Q: How does an antibody grip a surface where positive and negative side chains crowd around a few hydrophobic patches and stretches of exposed backbone? That is the problem at this site on L-serine dehydratase from Bacillota.

The target sequence is: MREYSVFDILGPIMIGPSSSHTAGAARLGKEARNIVGDDFKAIKFYLHGSFAETYKGHGTDRALVAGALGMEPDDEKLRDALNIAKEKGIDIEFIPTDLGEDKHPNTVKMIFTKNDGSEVEVLGSSIGGGNIQIL

The starting antibody Fv is: VH: QVQLVQSGAEVKKPGSSVKVSCKASGGTYRYLDTHWVRQAPGQGLEWMGGIDGYNGKADYNQRFKGRVTITADESTSTAYMELSSLRSEDTAVYYCARDDELDYLEYTIAYWGQGTLVTVSS VL: DIVMTQTPLSLSVTPGQPASISCRSSQSLQYDDLPANLHWYLQKPGQSPQLLIYFVSNRASGVPDRFSGSGSGTDFTLKISRVEAEDVGVYYCMQEQMRRLTFGQGTKLEIK

Computed backbone of the complex, before any changes:
Amino acid sequence: MREYSVFDILGPIMIGPSSSHTAGAARLGKEARNIVGDDFKAIKFYLHGSFAETYKGHGTDRALVAGALGMEPDDEKLRDALNIAKEKGIDIEFIPTDLGEDKHPNTVKMIFTKNDGSEVEVLGSSIGGGNIQIL
Amino acid sequence: QVQLVQSGAEVKKPGSSVKVSCKASGGTYRYLDTHWVRQAPGQGLEWMGGIDGYNGKADYNQRFKGRVTITADESTSTAYMELSSLRSEDTAVYYCARDDELDYLEYTIAYWGQGTLVTVSS
Amino acid sequence: DIVMTQTPLSLSVTPGQPASISCRSSQSLQYDDLPANLHWYLQKPGQSPQLLIYFVSNRASGVPDRFSGSGSGTDFTLKISRVEAEDVGVYYCMQEQMRRLTFGQGTKLEIK
């Protein structure tokens, strides 16, 4: 006979990032991929506010790239996103910038260079609770 | 484990330049940042600058007024710091330091080189 | 440009007694609910610095549990519950913002 405790009803712990700062960044990258398609060779990430100030220490850079590569926010491979981008020959750059005082602190402008050399811009924010907003 | 091995001690004259190397070996994490930190005799740690391991973009401490150049050679896993227009107050031990992932997607400096003594004297 | 201020700059402690080192930043290191990008390093005599505490309160591998870190906003503290002879050295706090690093002045710990 199997016994249950209050801890059994909490369920298993999710694998992958639980932070809205990283999960939201991964969702931003993935939604940008959905808009742009998968035929790109470079991405420039212009980081605003909190993203600009904290991205190296908190893996926001890897989360953004992982999303752009098509990964879900809970993918264990998020930590490997830069290696995977390099293997695919995709050039990645992160540029701290100021996008204006009217932007949420967790705002990124993503400029994709497609294989034909054309550029597509996606602007979005991670607005809390893992929610995102394309602007 | 990552190991950082720096080039040997140097004695330089005022007005000259020095270039210190930092070779990384071991470890499974790539494209992590490398920083340069110096320590004058009896003094604290002073950040000089760092370089992004993926795109090679460097940032510098403005107190050096453009005298520092930080570069990296991905093919040899070696970072370099060059300090020009040397002065006697540049006599210090120069350290390279490297980020690592300490918890899932959380990064900070975890490895330090052995240090390179640069002595600036006439 | 963030300034990190440590107090005291020198500390002489009887073995077995506690020690406390303060680190204050010129501006808040708090961003959303993220732990501050604030770390502690120990430089033992004649050695390179070594990571002691990362992200305010997490002990690096091999660091004894008598070391603890705490704080938020602008004020951070490193505590040693019982100082031992091997704890001698200079303690530095460090912060990172926009891939730029700033160290505190250092706190020299000695045994009296």

A: Every structure here is computed, and each change in binding reflects how a prediction model rates that variant's interface, with nothing measured. Binder residues carry HC or LC for heavy or light chain, and unprefixed residues are the target's. Numbering runs sequentially along each chain, not by an antibody scheme.

Q: With the starting design as the incumbent, what does LC Q97N do?

A: LC Gln97, in CDR-L3, lies against Glu53 and hydrogen-bonds to it. The substitution is predicted to leave binding about the same, so the incumbent stays. The shorter amide keeps the hydrogen bond, which suggests the lost packing matters little.

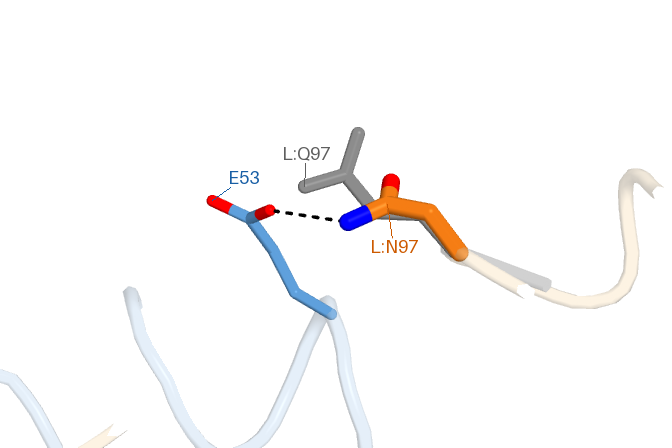
LC Q97N beside Glu53, with the old side chain gray, the new one orange and target residues blue. These views use one predicted model apiece and draw its polar contacts as dashes; the description keeps to bonds found in a majority of the models.

Q: What about HC E101R with LC Q97H?

A: HC Glu101, in CDR-H3, forms a salt bridge with Arg79, while LC Gln97 meets Glu53. Together the substitutions are predicted to impair binding. LC His97 preserves the Glu53 contacts, but HC Arg101 sets a positive charge beside Arg79. Repulsion is the likelier cause, though neither change is tested alone.

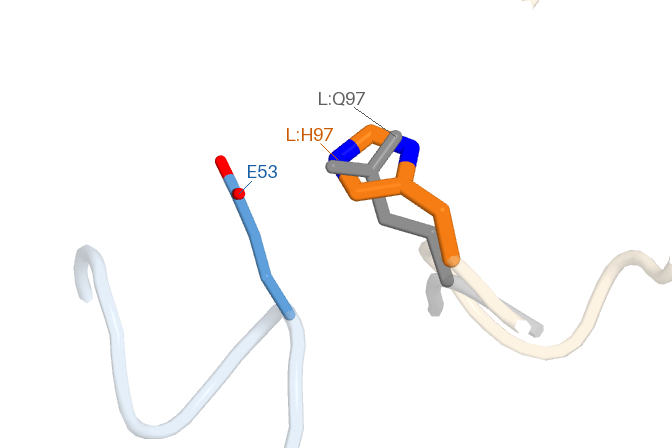
LC Q97H next to Glu53.

Q: And HC R30W, in CDR-H1?

A: HC Arg30 only grazes Arg62 and Asn83. Tryptophan there is predicted to impair binding. It hydrogen-bonds to Asn83 and rests against Asn83 and Lys86, while HC Tyr31 loses its contact with Lys86. The ring may displace its neighbour, but the contacts give no clear explanation.

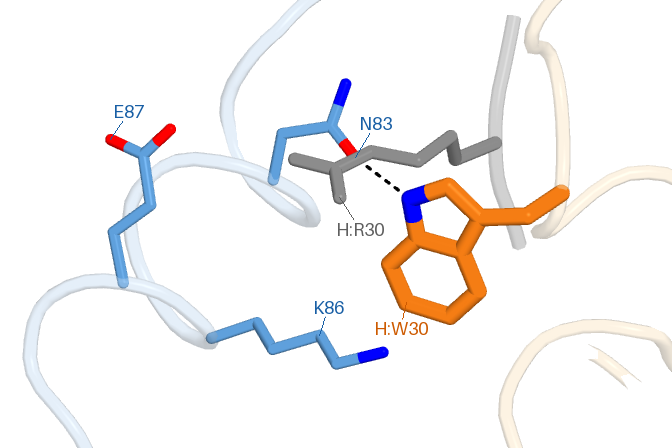
HC R30W with Asn83, Lys86 and Glu87.

Q: How does HC L105T fare?

A: HC Leu105, in CDR-H3, nestles against Arg62, Leu78 and Arg79, and its backbone hydrogen-bonds to that of Gly59. This variant is predicted to impair binding. Threonine keeps the backbone bond but loses the packing, probably because it is too short and polar to fill the space.

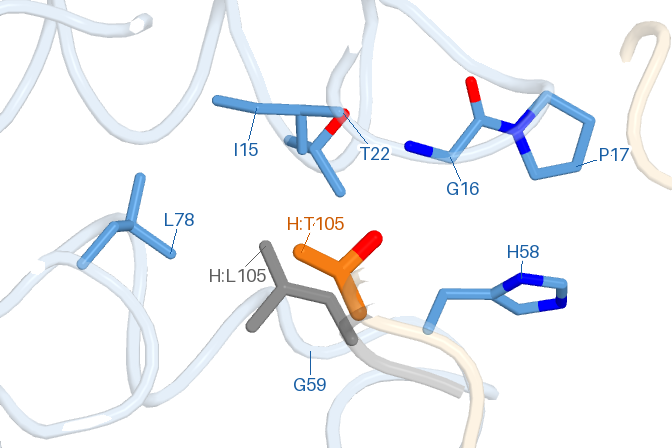
HC L105T among Pro17, Thr22, His58, Gly59 and Leu78.

Q: What happens with HC L32W, HC Y54F and HC E106L together?

A: HC Leu32 brushes Arg62, and HC Glu106 hydrogen-bonds to His58. HC Tyr54, in CDR-H2, covers Leu82, Lys86 and Ile92 and bonds to the Ile90 backbone. Predicted binding hardly moves, and the incumbent stays. HC Trp32 finds no steady partner, HC Phe54 retains Leu82 and Ile92, and HC Leu106 meets Pro17. The lost hydrogen bonds may be dispensable, or offset by new contacts.

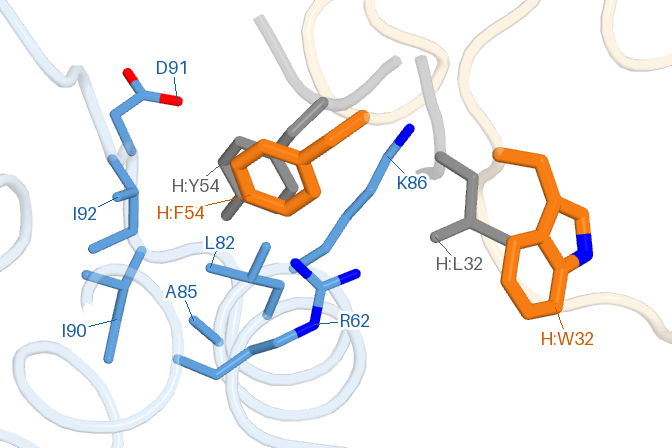
HC Y54F and HC L32W with Arg62, Leu82, Lys86 and Ile92.

Q: And HC Y54V paired with LC L34Y?

A: HC Tyr54 covers the patch around Leu82, while LC Leu34, in CDR-L1, leans on His21 and His58. The pair is predicted to impair binding. HC Val54 reaches only Leu82, whereas LC Tyr34 keeps both histidines and adds hydrogen bonds to His21 and Thr54. Losing the ring at HC 54 plausibly outweighs those gains, although the effects are not separated.

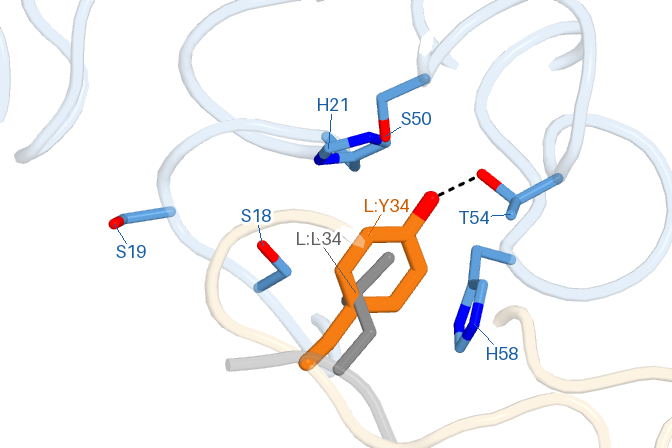
LC L34Y near His21, Thr54 and His58.

Q: What comes of HC D33R, HC Y104W and LC Y31F?

A: HC Asp33 forms a salt bridge with Lys56. HC Tyr104 lies on Arg79 and hydrogen-bonds to the Asp75 backbone, and LC Tyr31 contacts Glu53 and Thr54. The combination is predicted to impair binding severely. The model cannot place the antibody reliably, so new contacts are unknown. Reversing the charge that faces Lys56 is a reasonable suspect, but the other substitutions may contribute.

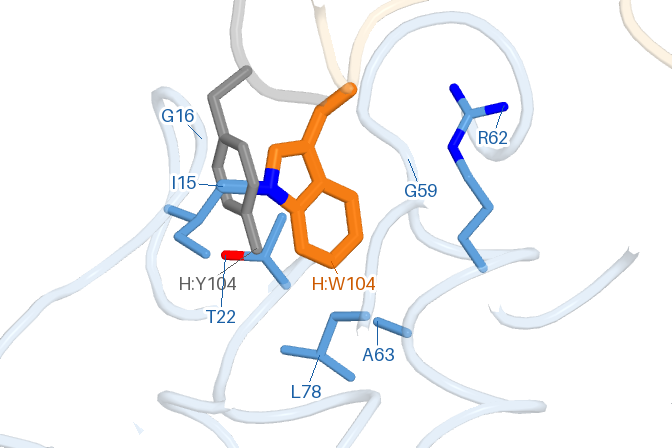
HC Y104W with Thr22, Gly59, Arg62 and Leu78.

Q: What does HC Y107L do?

A: HC Tyr107, in CDR-H3, sits against Gly57, Gly59 and Arg62, hydrogen-bonding to Arg62 and, backbone to backbone, to Gly57. Binding is predicted to be essentially unchanged, so leucine is not adopted. It keeps the backbone bond and touches Lys56 and Arg62, suggesting that an aliphatic side chain can stand in for the ring.

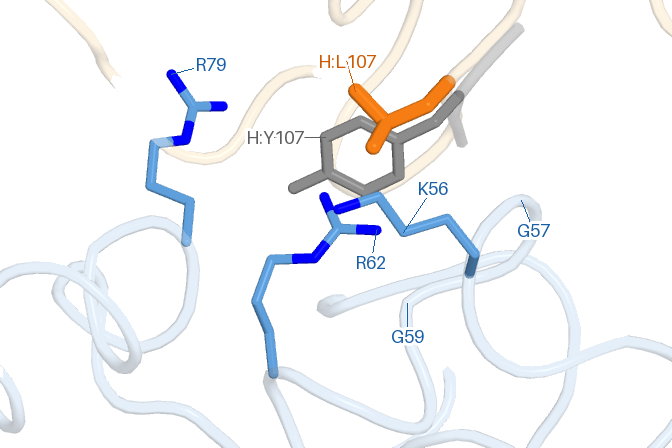
HC Y107L beside Lys56, Gly57, Gly59 and Arg62.

Q: How about HC Y104F with LC L34G and LC Q97D?

A: HC Tyr104 contacts Asp75 and Arg79, LC Leu34 the histidines, and LC Gln97 Glu53. The prediction is for similar binding, and the starting design remains the incumbent. HC Phe104 settles against Met14, Glu76 and Arg79, LC Gly34 scarcely reaches the target, and LC Asp97 brings a negative charge near Glu53. Gains and losses may cancel.

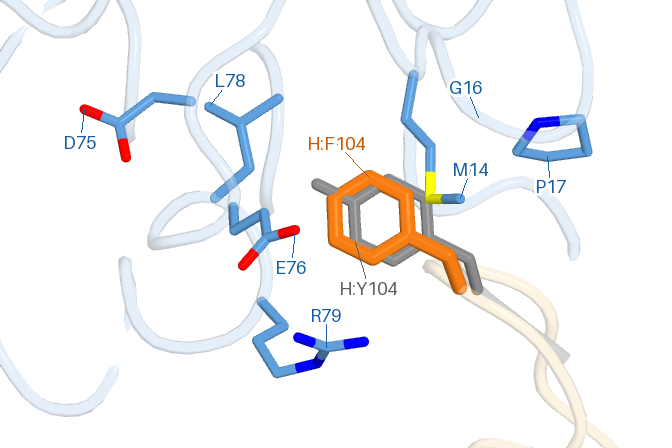
HC Y104F with Met14, Asp75, Glu76 and Arg79.

Q: And HC D99E together with HC Y104D?

A: HC Asp99, in CDR-H3, has no stable target contact, while HC Tyr104 engages Asp75 and Arg79. This variant is predicted to improve binding and becomes the incumbent. HC Glu99 forms a salt bridge with Lys56, probably because its extra methylene supplies the reach, and HC Asp104 pairs with Arg79. HC Asp52 gives up its own bridge to Lys56. This comparison alone cannot assign the credit.

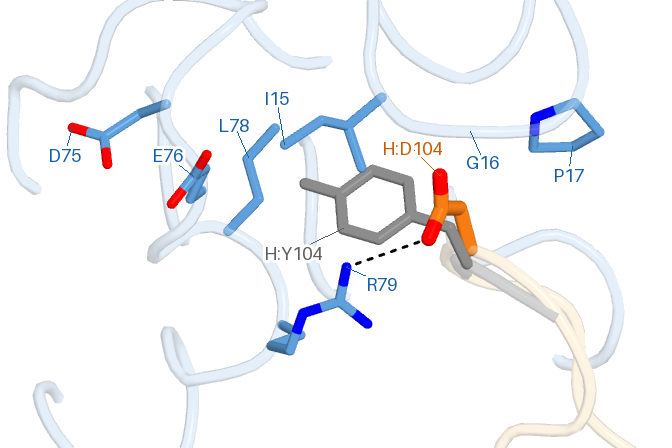
HC Y104D near Asp75, Glu76 and Arg79.

Q: What does LC L34N do on that background?

A: LC Leu34 now touches His21, Thr54 and His58. Asparagine is predicted to impair binding. It hydrogen-bonds to His21 and stays against both histidines but leaves Thr54, and CDR-H2 loses hydrogen bonds to the Lys86 and Ile92 backbones. Partly burying a polar amide may cost more than its new bond returns.

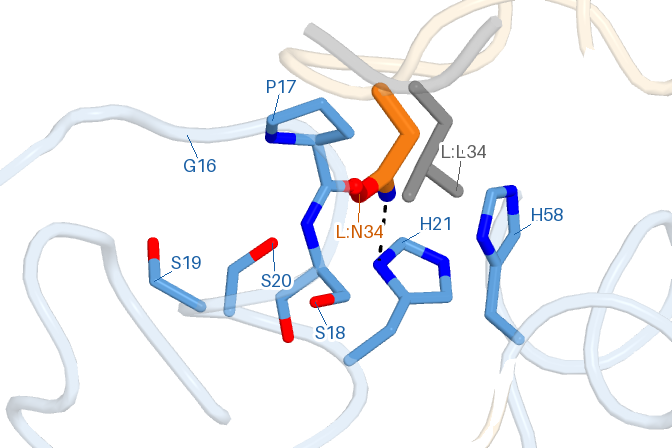
LC L34N with Ser19, Ser20, His21 and His58.

Q: What about HC D104Y?

A: HC Asp104 holds the salt bridge with Arg79. Restoring tyrosine is predicted to improve binding, giving a new incumbent. The ring again lies on Arg79, with a hydrogen bond to the Asp75 backbone, so this spot seems to prefer an aromatic to an acid. The incumbent now differs from the start only by HC D99E, which points to that substitution as the source of the earlier gain.

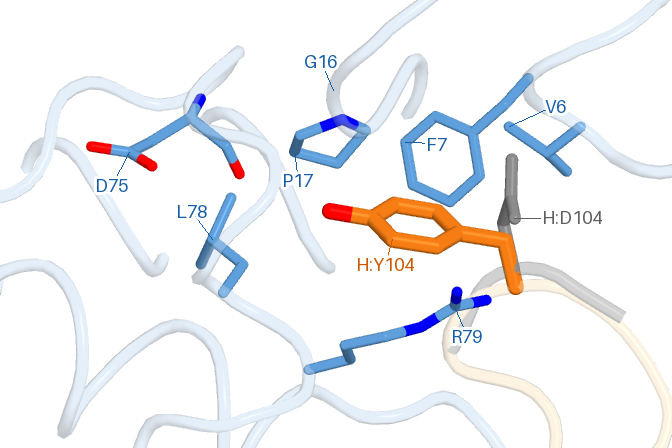
HC D104Y beside Pro17, Asp75, Leu78 and Arg79.

Q: How do HC D33I, HC E99Y and LC P35L fare?

A: HC Asp33 and HC Glu99 both pair with Lys56. LC Pro35 rests on His58 and bonds to it through its own backbone. These substitutions are predicted to impair binding sharply, and no dependable arrangement of the complex emerges. Stripping Lys56 of these acidic partners is a likely cause, though losing the proline could also reshape CDR-L1.

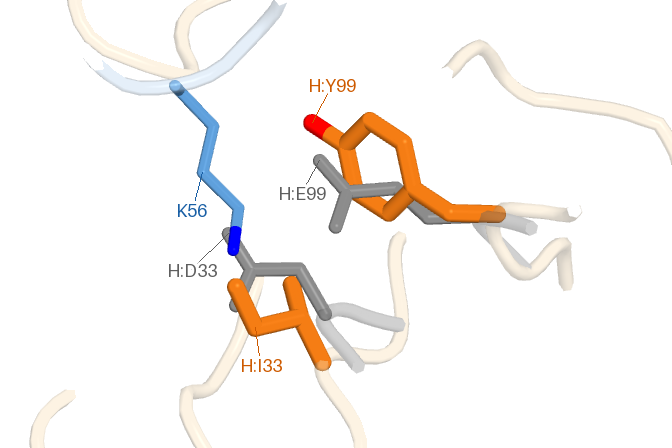
HC D33I and HC E99Y around Lys56, with the variant laid onto the incumbent's pose.

Q: And HC L32Y, HC Y104F and LC L34K?

A: HC Leu32 skims Arg62, HC Tyr104 engages Asp75 and Arg79, and LC Leu34 touches His21, Thr54 and His58. The set is predicted to improve binding, and all three pass into the incumbent. HC Tyr32 remains marginal, HC Phe104 fits against Pro17, Glu76 and Arg79, and LC Lys34 lies along both histidines. Broader packing by phenylalanine may help, but it also appears in an earlier neutral variant, so no single substitution earns the credit.

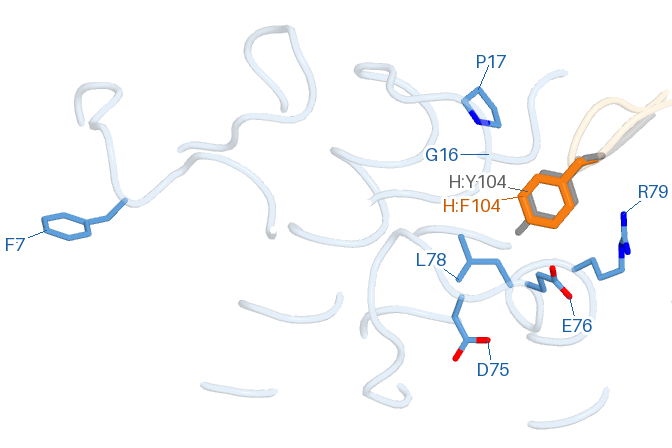
HC Y104F among Pro17, Glu76, Leu78 and Arg79.

Q: What happens with HC R30L, HC E101D and HC Y107R?

A: In this incumbent, HC Arg30 forms a salt bridge with Asp80, lies against Arg79 and bonds through its backbone to Arg62. HC Glu101 pairs with Arg79, and HC Tyr107 covers Gly57, Gly59 and Arg62. The variant is predicted to impair binding greatly. HC Leu30 touches only Lys86, HC Asp101 switches to Arg62, and HC Arg107 sits close to Lys56 and Arg62. Repulsion and disrupted charge pairs probably combine, in unknown shares.

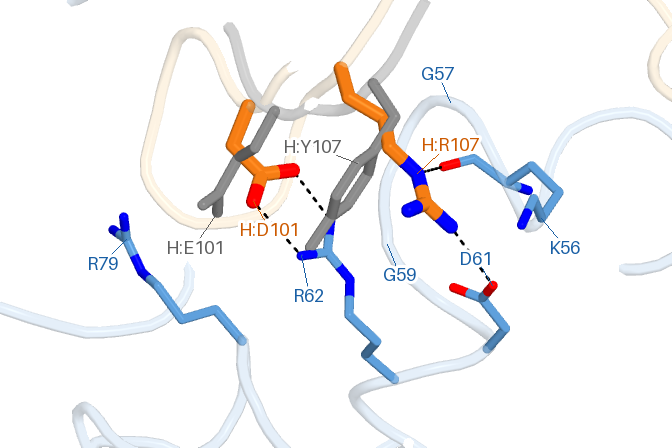
HC Y107R and HC E101D with Lys56, Gly57, Arg62 and Arg79.

Q: Which design ranks highest overall?

A: The one carrying HC L32Y, HC D99E, HC Y104F and LC L34K. It is predicted to improve binding greatly over the start, and its interface is modelled with confidence.

Its sequence is: VH: QVQLVQSGAEVKKPGSSVKVSCKASGGTYRYYDTHWVRQAPGQGLEWMGGIDGYNGKADYNQRFKGRVTITADESTSTAYMELSSLRSEDTAVYYCAREDELDFLEYTIAYWGQGTLVTVSS VL: DIVMTQTPLSLSVTPGQPASISCRSSQSLQYDDKPANLHWYLQKPGQSPQLLIYFVSNRASGVPDRFSGSGSGTDFTLKISRVEAEDVGVYYCMQEQMRRLTFGQGTKLEIK

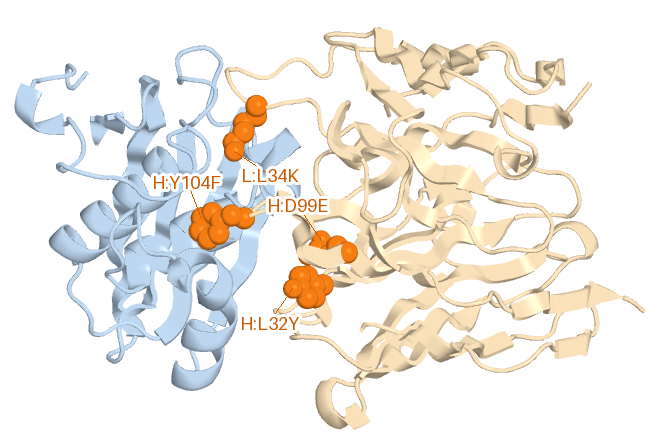
The whole final complex, with the target pale blue, the binder pale orange and side chains that differ from the start as orange spheres.

Q: So what does this target want from a binder?

A: The predictions favor acids facing its basic residues: aspartate at HC 33 and the longer glutamate at HC 99 for Lys56, and glutamate at HC 101 for Arg79. Around these they favor nonpolar packing, with phenylalanine or tyrosine at HC 104, leucine at HC 105, and an aromatic ring at HC 54 over Leu82 and Ile92.

HC 107 bonds to Gly57 through its backbone and accepts tyrosine or leucine. Leucine or lysine at LC 34 lies against His21 and His58, with LC Pro35 also holding His58, while LC 97 tolerates a shorter amide.

The predictions argue against tryptophan at HC 30, threonine at HC 105 and asparagine at LC 34. They also disfavor arginine at HC 33, HC 101 or HC 107, where it would face the target's positive charges, although that evidence comes only from combined substitutions.